# Editing an antibody against ribosome-binding factor A

The starting design is an antibody Fv, a heavy and a light variable domain, set against bacterial ribosome-binding factor A.

Target: MASIRCERVSTLLQKEIGEILLKGLRDPRIGFVTVTGVEVTKDMRSAKVFVSILGDALVKKETMEALHHARPYIQNQLGTRIRLRFMPILHFYLDESGERGARIESLIQKLHLETK

Starting design: VH: QVQLVQSGAEVKKPGASVKVSCKASGYYFIRYGTSWVRQAPGQGIEWMGWIIDGIRKANYAQKVQGRVTMTTDRSTSTAYMDLRSLRSDDTAVYYCARDELKYTFGNLDWYPMDVWGQGTTVTVSS VL: DVVMTQSPLSLPVTLGQPASISCRSSQSVVDSDGNTNLNWFQQRPGQSPRRLIYKVSNRDSGVPDRFSGSGSGTDFTLKISRVEAEDVGFYYCMQNNQIPWTFGGGTKVEIK

Predicted starting complex, target first:
Amino acid sequence: MASIRCERVSTLLQKEIGEILLKGLRDPRIGFVTVTGVEVTKDMRSAKVFVSILGDALVKKETMEALHHARPYIQNQLGTRIRLRFMPILHFYLDESGERGARIESLIQKLHLETK
Amino acid sequence: QVQLVQSGAEVKKPGASVKVSCKASGYYFIRYGTSWVRQAPGQGIEWMGWIIDGIRKANYAQKVQGRVTMTTDRSTSTAYMDLRSLRSDDTAVYYCARDELKYTFGNLDWYPMDVWGQGTTVTVSS
Amino acid sequence: DVVMTQSPLSLPVTLGQPASISCRSSQSVVDSDGNTNLNWFQQRPGQSPRRLIYKVSNRDSGVPDRFSGSGSGTDFTLKISRVEAEDVGFYYCMQNNQIPWTFGGGTKVEIK
């Protein structure tokens, strides 16, 4: 069971990592990415960062490789944005809990049909 | 340098088909969408649809639904627009244009048509 | 379909003077996230269109600061603070809030 402190840090990291990804990174393979959750360990030394990636299997693989490569930059950017005693080491994981094609179509429809 | 280069002009008879190509360079083609629009002589601009290579999806304007197919070739970074059952009122300059998508916080957001091809004149006459 | 209505259709201007182009949408172009999906394009004679402004007021790289966009909801304006000879051509607003994406009818800017 995560502590209230772990939950607060996880929520903060999810927001801030999302902002860093929105701003864009140098690697063009990093796109179509949403942070769906962050789980910080009790000792605050590491964090699991779950991401949803829009695309086929090749796009997901290449994007995950690019995220792993960009980890030092992302952690550096986090250090300029938030103040923690220990910045947890980030580990990126693909979140496959989302629904396939139907979810992608629903998200695209949402952007184009939000007048409802 | 980001660039879209389209295939050359086409002259067709009514009832034929045309396939226009759009070769992308200077960017990661998979992450972007490609829109197709057309401009009849002396007229405004009509959007025909978009296709996104990375998610394997296309969407078409209702007016051309059933006559148009948009495809991509990932290996050559090329988008295609195939318009069938041509009529004289399909005479136009056809453009491809790059669409940027951002998928953040669970939402797709569009930044449309930031780079354009040079245009392809398609003439449909008997 | 969202109808985009531009005025004026023809806009003769004197060099160095301001120009203003109006665009009205038949329904809101604001999405549920609060984004206003309204863009402006320039088409110089014999050329492909070029995006000038996205999301109402954001100027693209390389677009001179004499171009500015404003508006909200259904009413939008493109302004050129001091028209130059290179500004001759057609200007289009376009909404990408819902399919089909639709352009205004265009405004021809020309020098008197």

The heavy chain makes most of the contact. Its CDR-H3 loop lies along the target strand around Phe32 and Val33, reaching the helices bearing Leu22 and Leu111. CDR-H1 meets the target's Pro28 loop, CDR-H2 meets its Asp56, and the light chain touches its His112.

All structures and outcomes here come from prediction, with no affinity measured. Numbering is sequential along each chain. Antibody residues are marked heavy or light, and unmarked residues are the target's. Each step edits the best design so far, called the parent.

## Step 1: heavy p.Tyr28Arg, p.Arg56Val and p.Phe105Ile

Heavy Tyr28 rests on Pro28 and Arg29 and hydrogen-bonds to Glu62. Heavy Arg56 forms a salt bridge with Asp56, and heavy Phe105 lies against Gly18 and Glu19. What happens when both rings and the bridge go?

Result: The edits are expected to reduce affinity sharply. No reliable pose emerges, so lost packing and charge pairing are only possible causes.

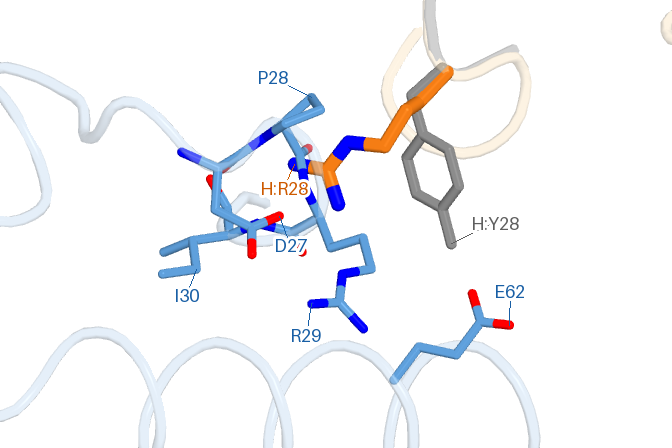
Heavy p.Tyr28Arg, overlaid on the parent's pose near Pro28, Arg29 and Glu62, with the old side chain gray, the new one orange and target residues blue. In every panel, a dashed line is a polar contact in that particular model; the description keeps to bonds found in a majority of the models.

## Step 2: heavy p.Glu100Trp, p.Tyr103Trp and p.Phe105Asn

Heavy Glu100 has no stable contact, heavy Tyr103 grips Phe32 through Thr34 plus Ser52, Leu54 and Leu107, and heavy Phe105 meets Gly18 and Glu19. Does rearranging the loop's aromatics help?

Result: This combination is expected to reduce affinity. Its placement is too uncertain to show why.

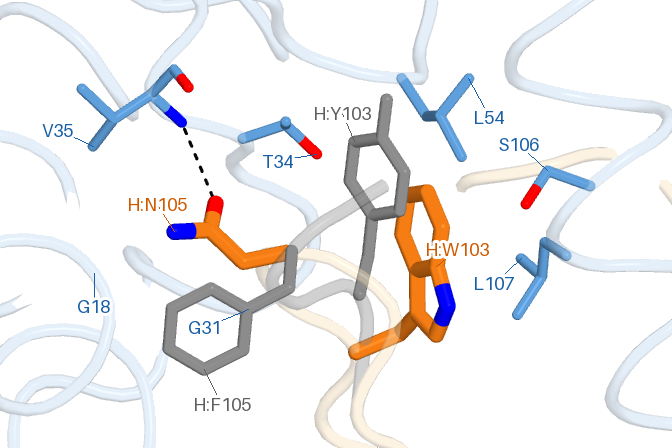
Heavy p.Tyr103Trp and p.Phe105Asn near Gly18, Thr34, Val35 and Leu107.

## Step 3: heavy p.Arg31Lys and p.Arg56Gly, light p.Asn96Val

Heavy Arg31 leans on Gly31 and Phe32, heavy Arg56 pairs with Asp56, and light Asn96 grazes His112. How do smaller replacements for the arginines fare?

Result: Expected affinity falls, with no dependable pose. Glycine cannot form the salt bridge, which may contribute.

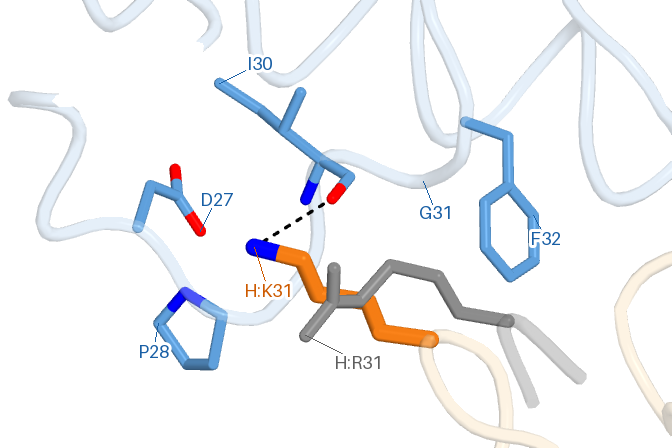
Heavy p.Arg31Lys near Pro28, Gly31 and Phe32.

## Step 4: heavy p.Tyr28Phe, p.Gly54Glu and p.Arg56Phe

Heavy Tyr28 bonds to Glu62. Heavy Gly54 and heavy Arg56 hold Asp56, by backbone and by charge respectively. What does reversing the local charge do?

Result: A large reduction in affinity is expected. The pose is unresolved, but an acid beside Asp56 could be repelled. Every variant replacing heavy Arg56 has lost, though always with other edits.

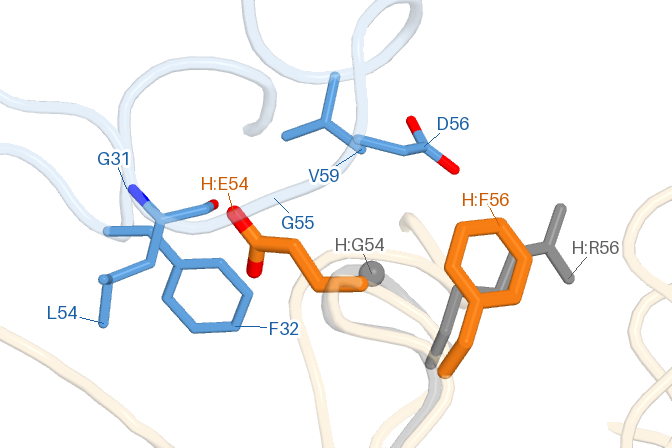
Heavy p.Gly54Glu and p.Arg56Phe, overlaid on the parent's pose near Leu54, Asp56 and Val59.

## Step 5: heavy p.Tyr28Phe, p.Arg31His and p.Tyr32Phe

Heavy Tyr28 meets Pro28, Arg29 and Glu62, heavy Arg31 meets Gly31 and Phe32, and heavy Tyr32 has no lasting contact. How does a less polar CDR-H1 do?

Result: It is expected to reduce affinity greatly. Phenylalanine lacks the hydroxyl for Glu62, but without a trustworthy pose the cause stays open. The starting design remains the parent.

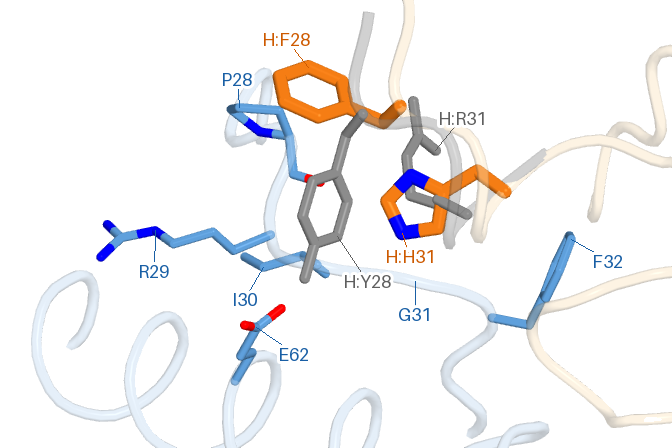
Heavy p.Arg31His and p.Tyr28Phe near Pro28, Phe32 and Glu62.

## Step 6: heavy p.Glu100Trp, p.Thr104Ile and p.Phe105Asn

Heavy Glu100 lacks a partner, heavy Thr104 touches Leu22, and heavy Phe105 covers Gly18 and Glu19. What if two edits from step 2 come with an isoleucine?

Result: The trio is expected to enhance affinity greatly and becomes the parent. Heavy Trp100 rests on Pro28, heavy Ile104 nestles among Gly18, Leu21, Leu22, Gly31 and Val33, and heavy Asn105 bonds to the backbone of Val33 and Val35. Isoleucine probably fills this greasy patch better than polar threonine, although step 2 also differs at heavy 103, so the credit is not isolated.

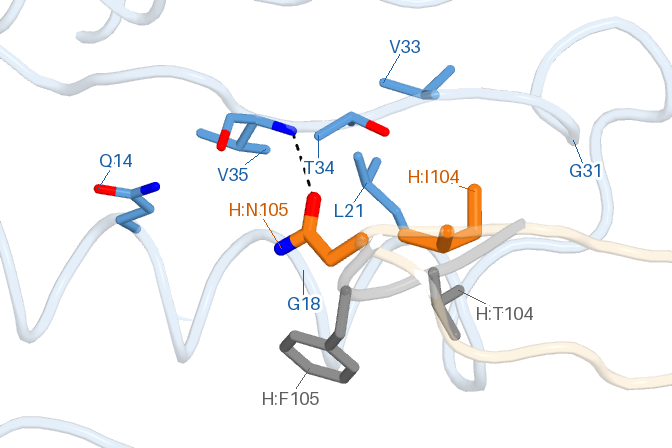
Heavy p.Thr104Ile and p.Phe105Asn near Gly18, Leu21, Val33 and Val35.

## Step 7: heavy p.Lys102Val and p.Trp110Phe, light p.Gln27Leu

Heavy Lys102 now hydrogen-bonds to the backbone of Leu21, Leu22 and Leu25. Heavy Trp110 sits on Leu111, and light Gln27 skims Thr115. Do hydrophobic substitutes suit these sites?

Result: They are expected to reduce affinity. Heavy Phe110 keeps Leu111 and light Leu27 has no stable contact, while heavy Val102 only brushes Gly31. Lysine's amine probably caps exposed carbonyls at the helix end, which valine cannot do.

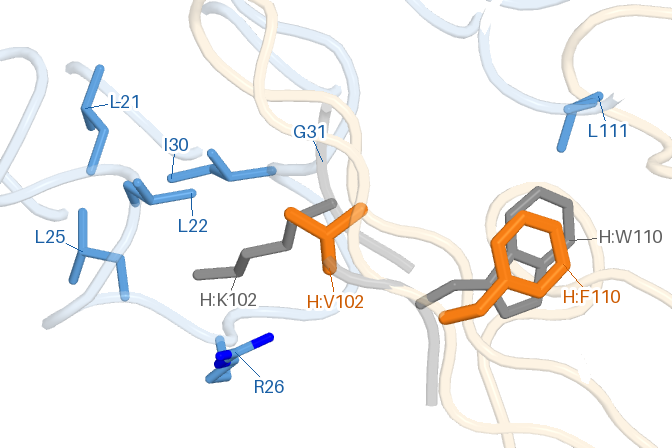
Heavy p.Lys102Val and p.Trp110Phe near Leu21, Leu22, Leu25 and Leu111.

## Step 8: heavy p.Tyr103Trp, p.Asp109Gln and p.Trp110Arg

Heavy Tyr103 pairs backbones with Gly31 and Val33 and contacts Phe32, Leu54, Ala102 and Leu107. Heavy Asp109 touches Leu22 and bridges to Lys23, and heavy Trp110 meets Leu111. What follows from a larger ring and shifted charges?

Result: Enhanced affinity is expected, and all three edits carry forward. Heavy Trp103 keeps the backbone pairing and trades Leu54 for Ser106 and Lys110. Heavy Gln109 gives up Lys23, but heavy Arg110 bridges to Glu114. Either new contact may help. Given step 2, the tryptophan's value may depend on its neighbors.

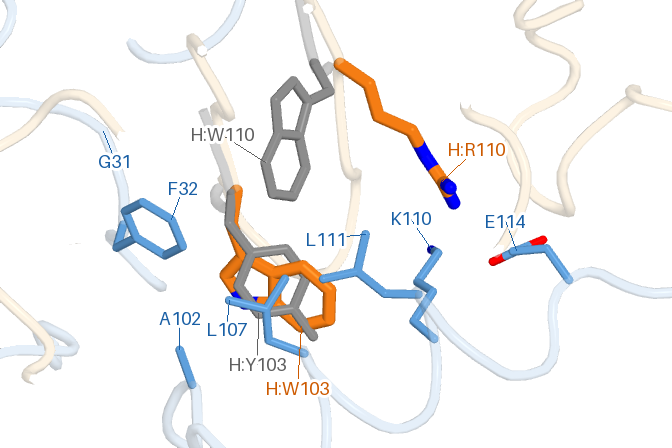
Heavy p.Tyr103Trp and p.Trp110Arg near Phe32, Leu107, Lys110 and Glu114.

## Step 9: heavy p.Ile104Thr and p.Arg110Trp, light p.Gln98Val

Heavy Ile104 fills the Leu21 patch, heavy Arg110 pairs with Glu114, and light Gln98 grazes the target's tail. What does restoring two original residues do?

Result: Expected affinity drops steeply. Heavy Thr104 retains only Leu22, and heavy Trp110 returns to Leu111. Light Val98 reaches Glu114, but apparently cannot offset the lost packing and salt bridge.

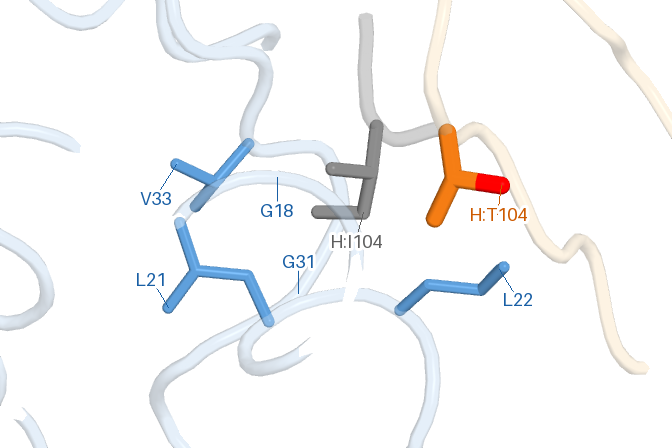
Heavy p.Ile104Thr near Gly18, Leu21, Leu22 and Val33.

## Step 10: heavy p.Arg31Val, p.Lys57Met and p.Ala58Thr

Heavy Arg31 touches Pro28 and Phe32 and bonds to Gly31. Heavy Lys57 lies on Ile104 and Ile108, while heavy Ala58 has no steady partner. What does removing two positive charges do?

Result: The edits are expected to enhance affinity, giving a new parent. Heavy Val31 meets Pro28 and Arg29, heavy Met57 meets Ile108 and Leu111, and heavy Thr58 stays unengaged. Heavy Ile30 also gains Leu58 and Val59. Uncharged methionine plausibly suits the hydrophobic helix face better than lysine.

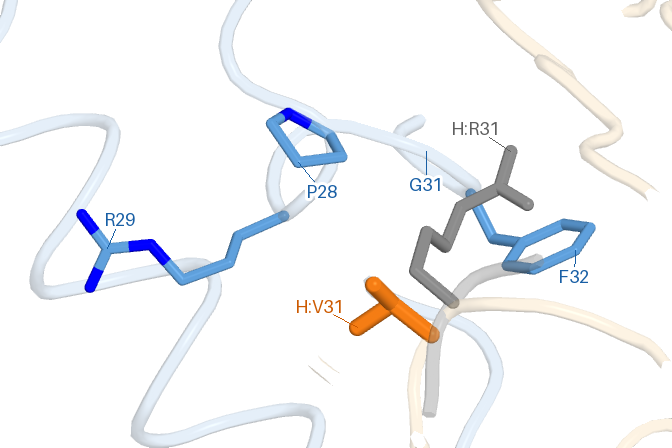
Heavy p.Arg31Val near Pro28, Arg29, Gly31 and Phe32.

## Step 11: heavy p.Trp100Met and p.Trp103Thr, light p.Ile99Thr

Heavy Trp100 both covers and bonds to Pro28, heavy Trp103 spans Phe32 to Lys110, and light Ile99 holds Leu111 and His112. How do smaller side chains compare?

Result: They are expected to reduce affinity markedly. Heavy Met100 loses the hydrogen bond, heavy Thr103 loses Ala102, Ser106 and Lys110, and light Thr99 shifts to Glu114 and Thr115. Backbone pairing with the strand survives, suggesting that side-chain coverage matters too.

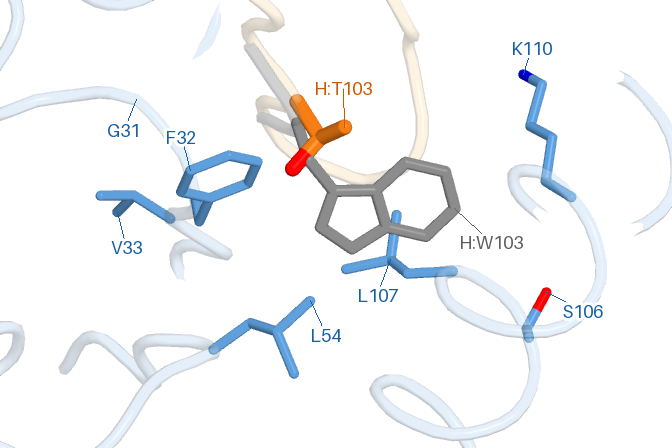
Heavy p.Trp103Thr near Phe32, Ser106, Leu107 and Lys110.

## Step 12: heavy p.Leu101Phe and p.Asn105Pro, light p.Asp31Glu

Heavy Leu101 touches Phe32 and Leu111, heavy Asn105 bonds to Val33 and Val35, and light Asp31 meets Glu114. What does a stiffer, bulkier loop do?

Result: Affinity is expected to fall a long way, and the pose becomes uncertain. Proline has no backbone NH, so it may disrupt pairing with the strand.

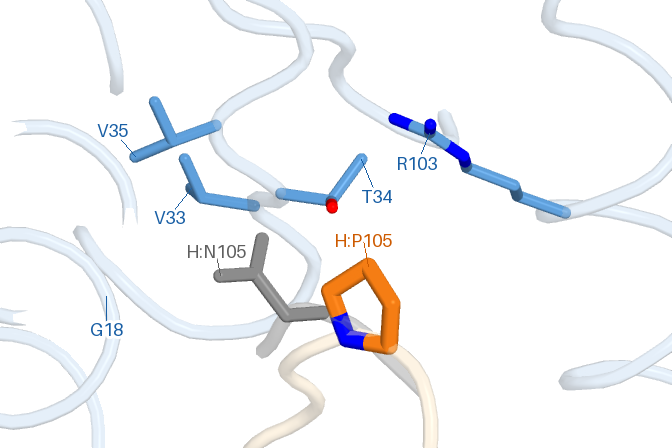
Heavy p.Asn105Pro near Val33, Thr34 and Val35.

## Step 13: heavy p.Tyr32Arg, p.Asn59Arg and p.Gln109Tyr

Heavy Tyr32 now rests on Pro28, heavy Asn59 bonds to His112, and heavy Gln109 touches Leu22. Does longer reach help?

Result: This set is expected to reduce affinity substantially. Heavy Arg32 keeps Pro28 and heavy Tyr109 adds Lys23, but heavy Arg59 leaves His112 for Leu113. Heavy Gly54 also loses its bond to Asp56, hinting at a less favorable seating.

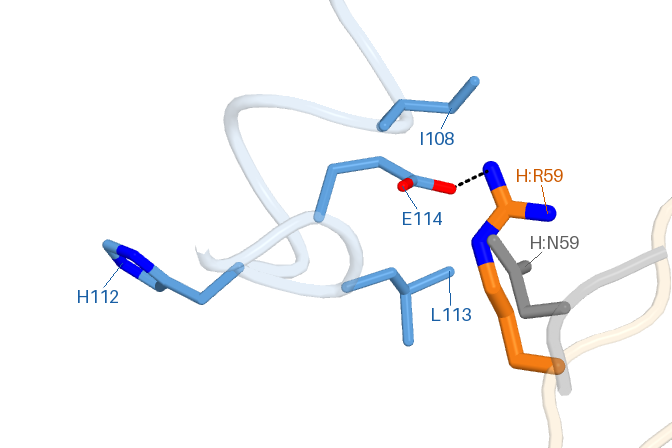
Heavy p.Asn59Arg near Ile108, His112 and Leu113.

## Step 14: heavy p.Gly54Asp and p.Leu108Tyr, light p.Val30Ala

Heavy Gly54 pairs backbones with Asp56, heavy Leu108 sits among Leu107, Lys110 and Leu111, and light Val30 skims Thr115. How does added polarity fare?

Result: A steep reduction in affinity is expected. Heavy Asp54 exchanges its bond for contact with Phe32 and Val59, heavy Tyr108 keeps Leu111 but turns toward Glu114, and light Ala30 has no stable contact. As in step 4, an acid near Asp56 may be unwelcome.

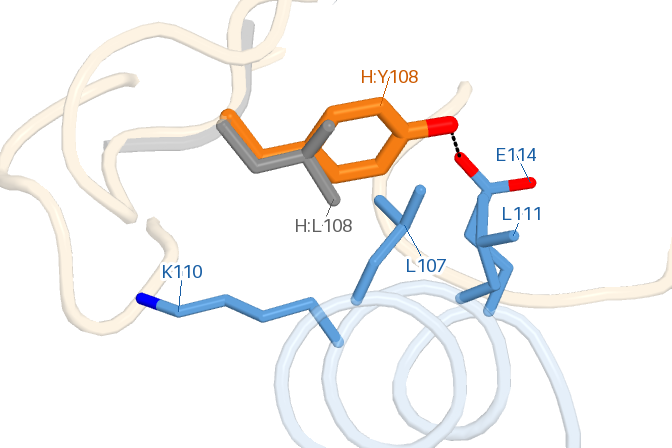
Heavy p.Leu108Tyr near Leu107, Lys110, Leu111 and Glu114.

## Step 15: heavy p.Ile30Pro and p.Asn107Gly, light p.Ile99Gly

Heavy Ile30 contacts Leu58 and Val59, heavy Asn107 meets Leu22, and light Ile99 holds Leu111 and His112. What does trimming these residues do?

Result: The edits are expected to reduce affinity. The replacements only graze Val59, Leu22 and His112 respectively, so thinner packing is the likely cost.

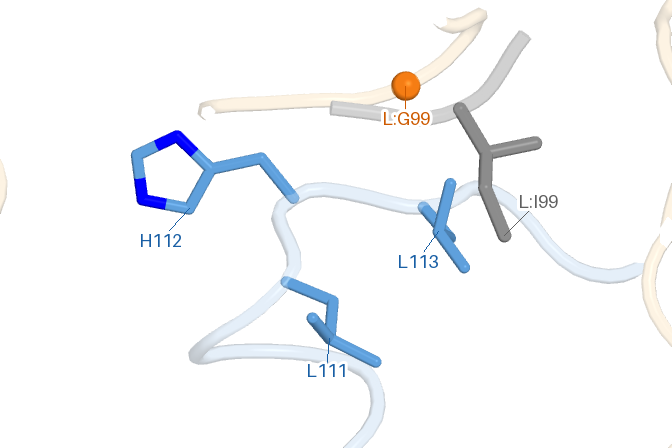
Light p.Ile99Gly near Leu111, His112 and Leu113.

## What this target wants

The best design is the one from step 10, carrying the edits of steps 6, 8 and 10. It is expected to enhance affinity greatly over the start, and its modelled interface is confident.

Final design: VH: QVQLVQSGAEVKKPGASVKVSCKASGYYFIVYGTSWVRQAPGQGIEWMGWIIDGIRMTNYAQKVQGRVTMTTDRSTSTAYMDLRSLRSDDTAVYYCARDWLKWINGNLQRYPMDVWGQGTTVTVSS VL: DVVMTQSPLSLPVTLGQPASISCRSSQSVVDSDGNTNLNWFQQRPGQSPRRLIYKVSNRDSGVPDRFSGSGSGTDFTLKISRVEAEDVGFYYCMQNNQIPWTFGGGTKVEIK

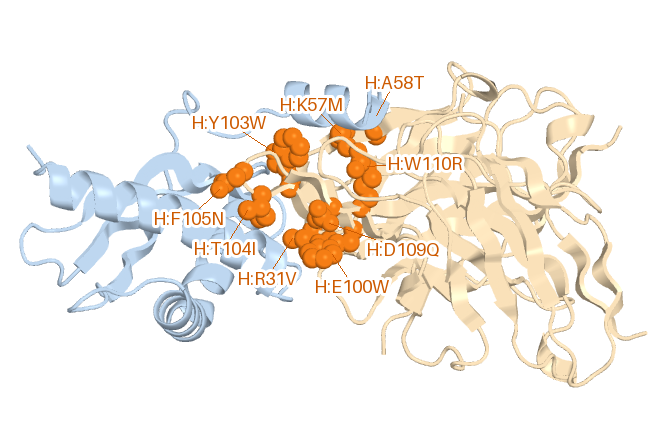
The final complex, with the target pale blue, the antibody pale orange and side chains that differ from the start as orange spheres.

Since edits always come in groups, individual preferences are inferences. The predictions favor a CDR-H3 that pairs with the backbone around Val33 while covering the hydrophobic surfaces on either side. That means tryptophan at heavy 100 for Pro28, lysine at heavy 102 for the helix-end carbonyls, and asparagine at heavy 105 for Val35. It also means isoleucine at heavy 104 for Leu21 and Leu22, alongside tryptophan at heavy 103 for Phe32 and Leu107.

Around the Leu111 helix, they favor nonpolar side chains at heavy 57, 101 and 108 and light 99, with heavy Asn59 bonding to His112 and heavy Arg110 pairing with Glu114. Heavy Ile30 and heavy Val31 add packing at the edge. They disfavor acids at heavy 54 beside Asp56, proline in the strand-pairing segment, and shrinking the side chains that cover the target's hydrophobic patches.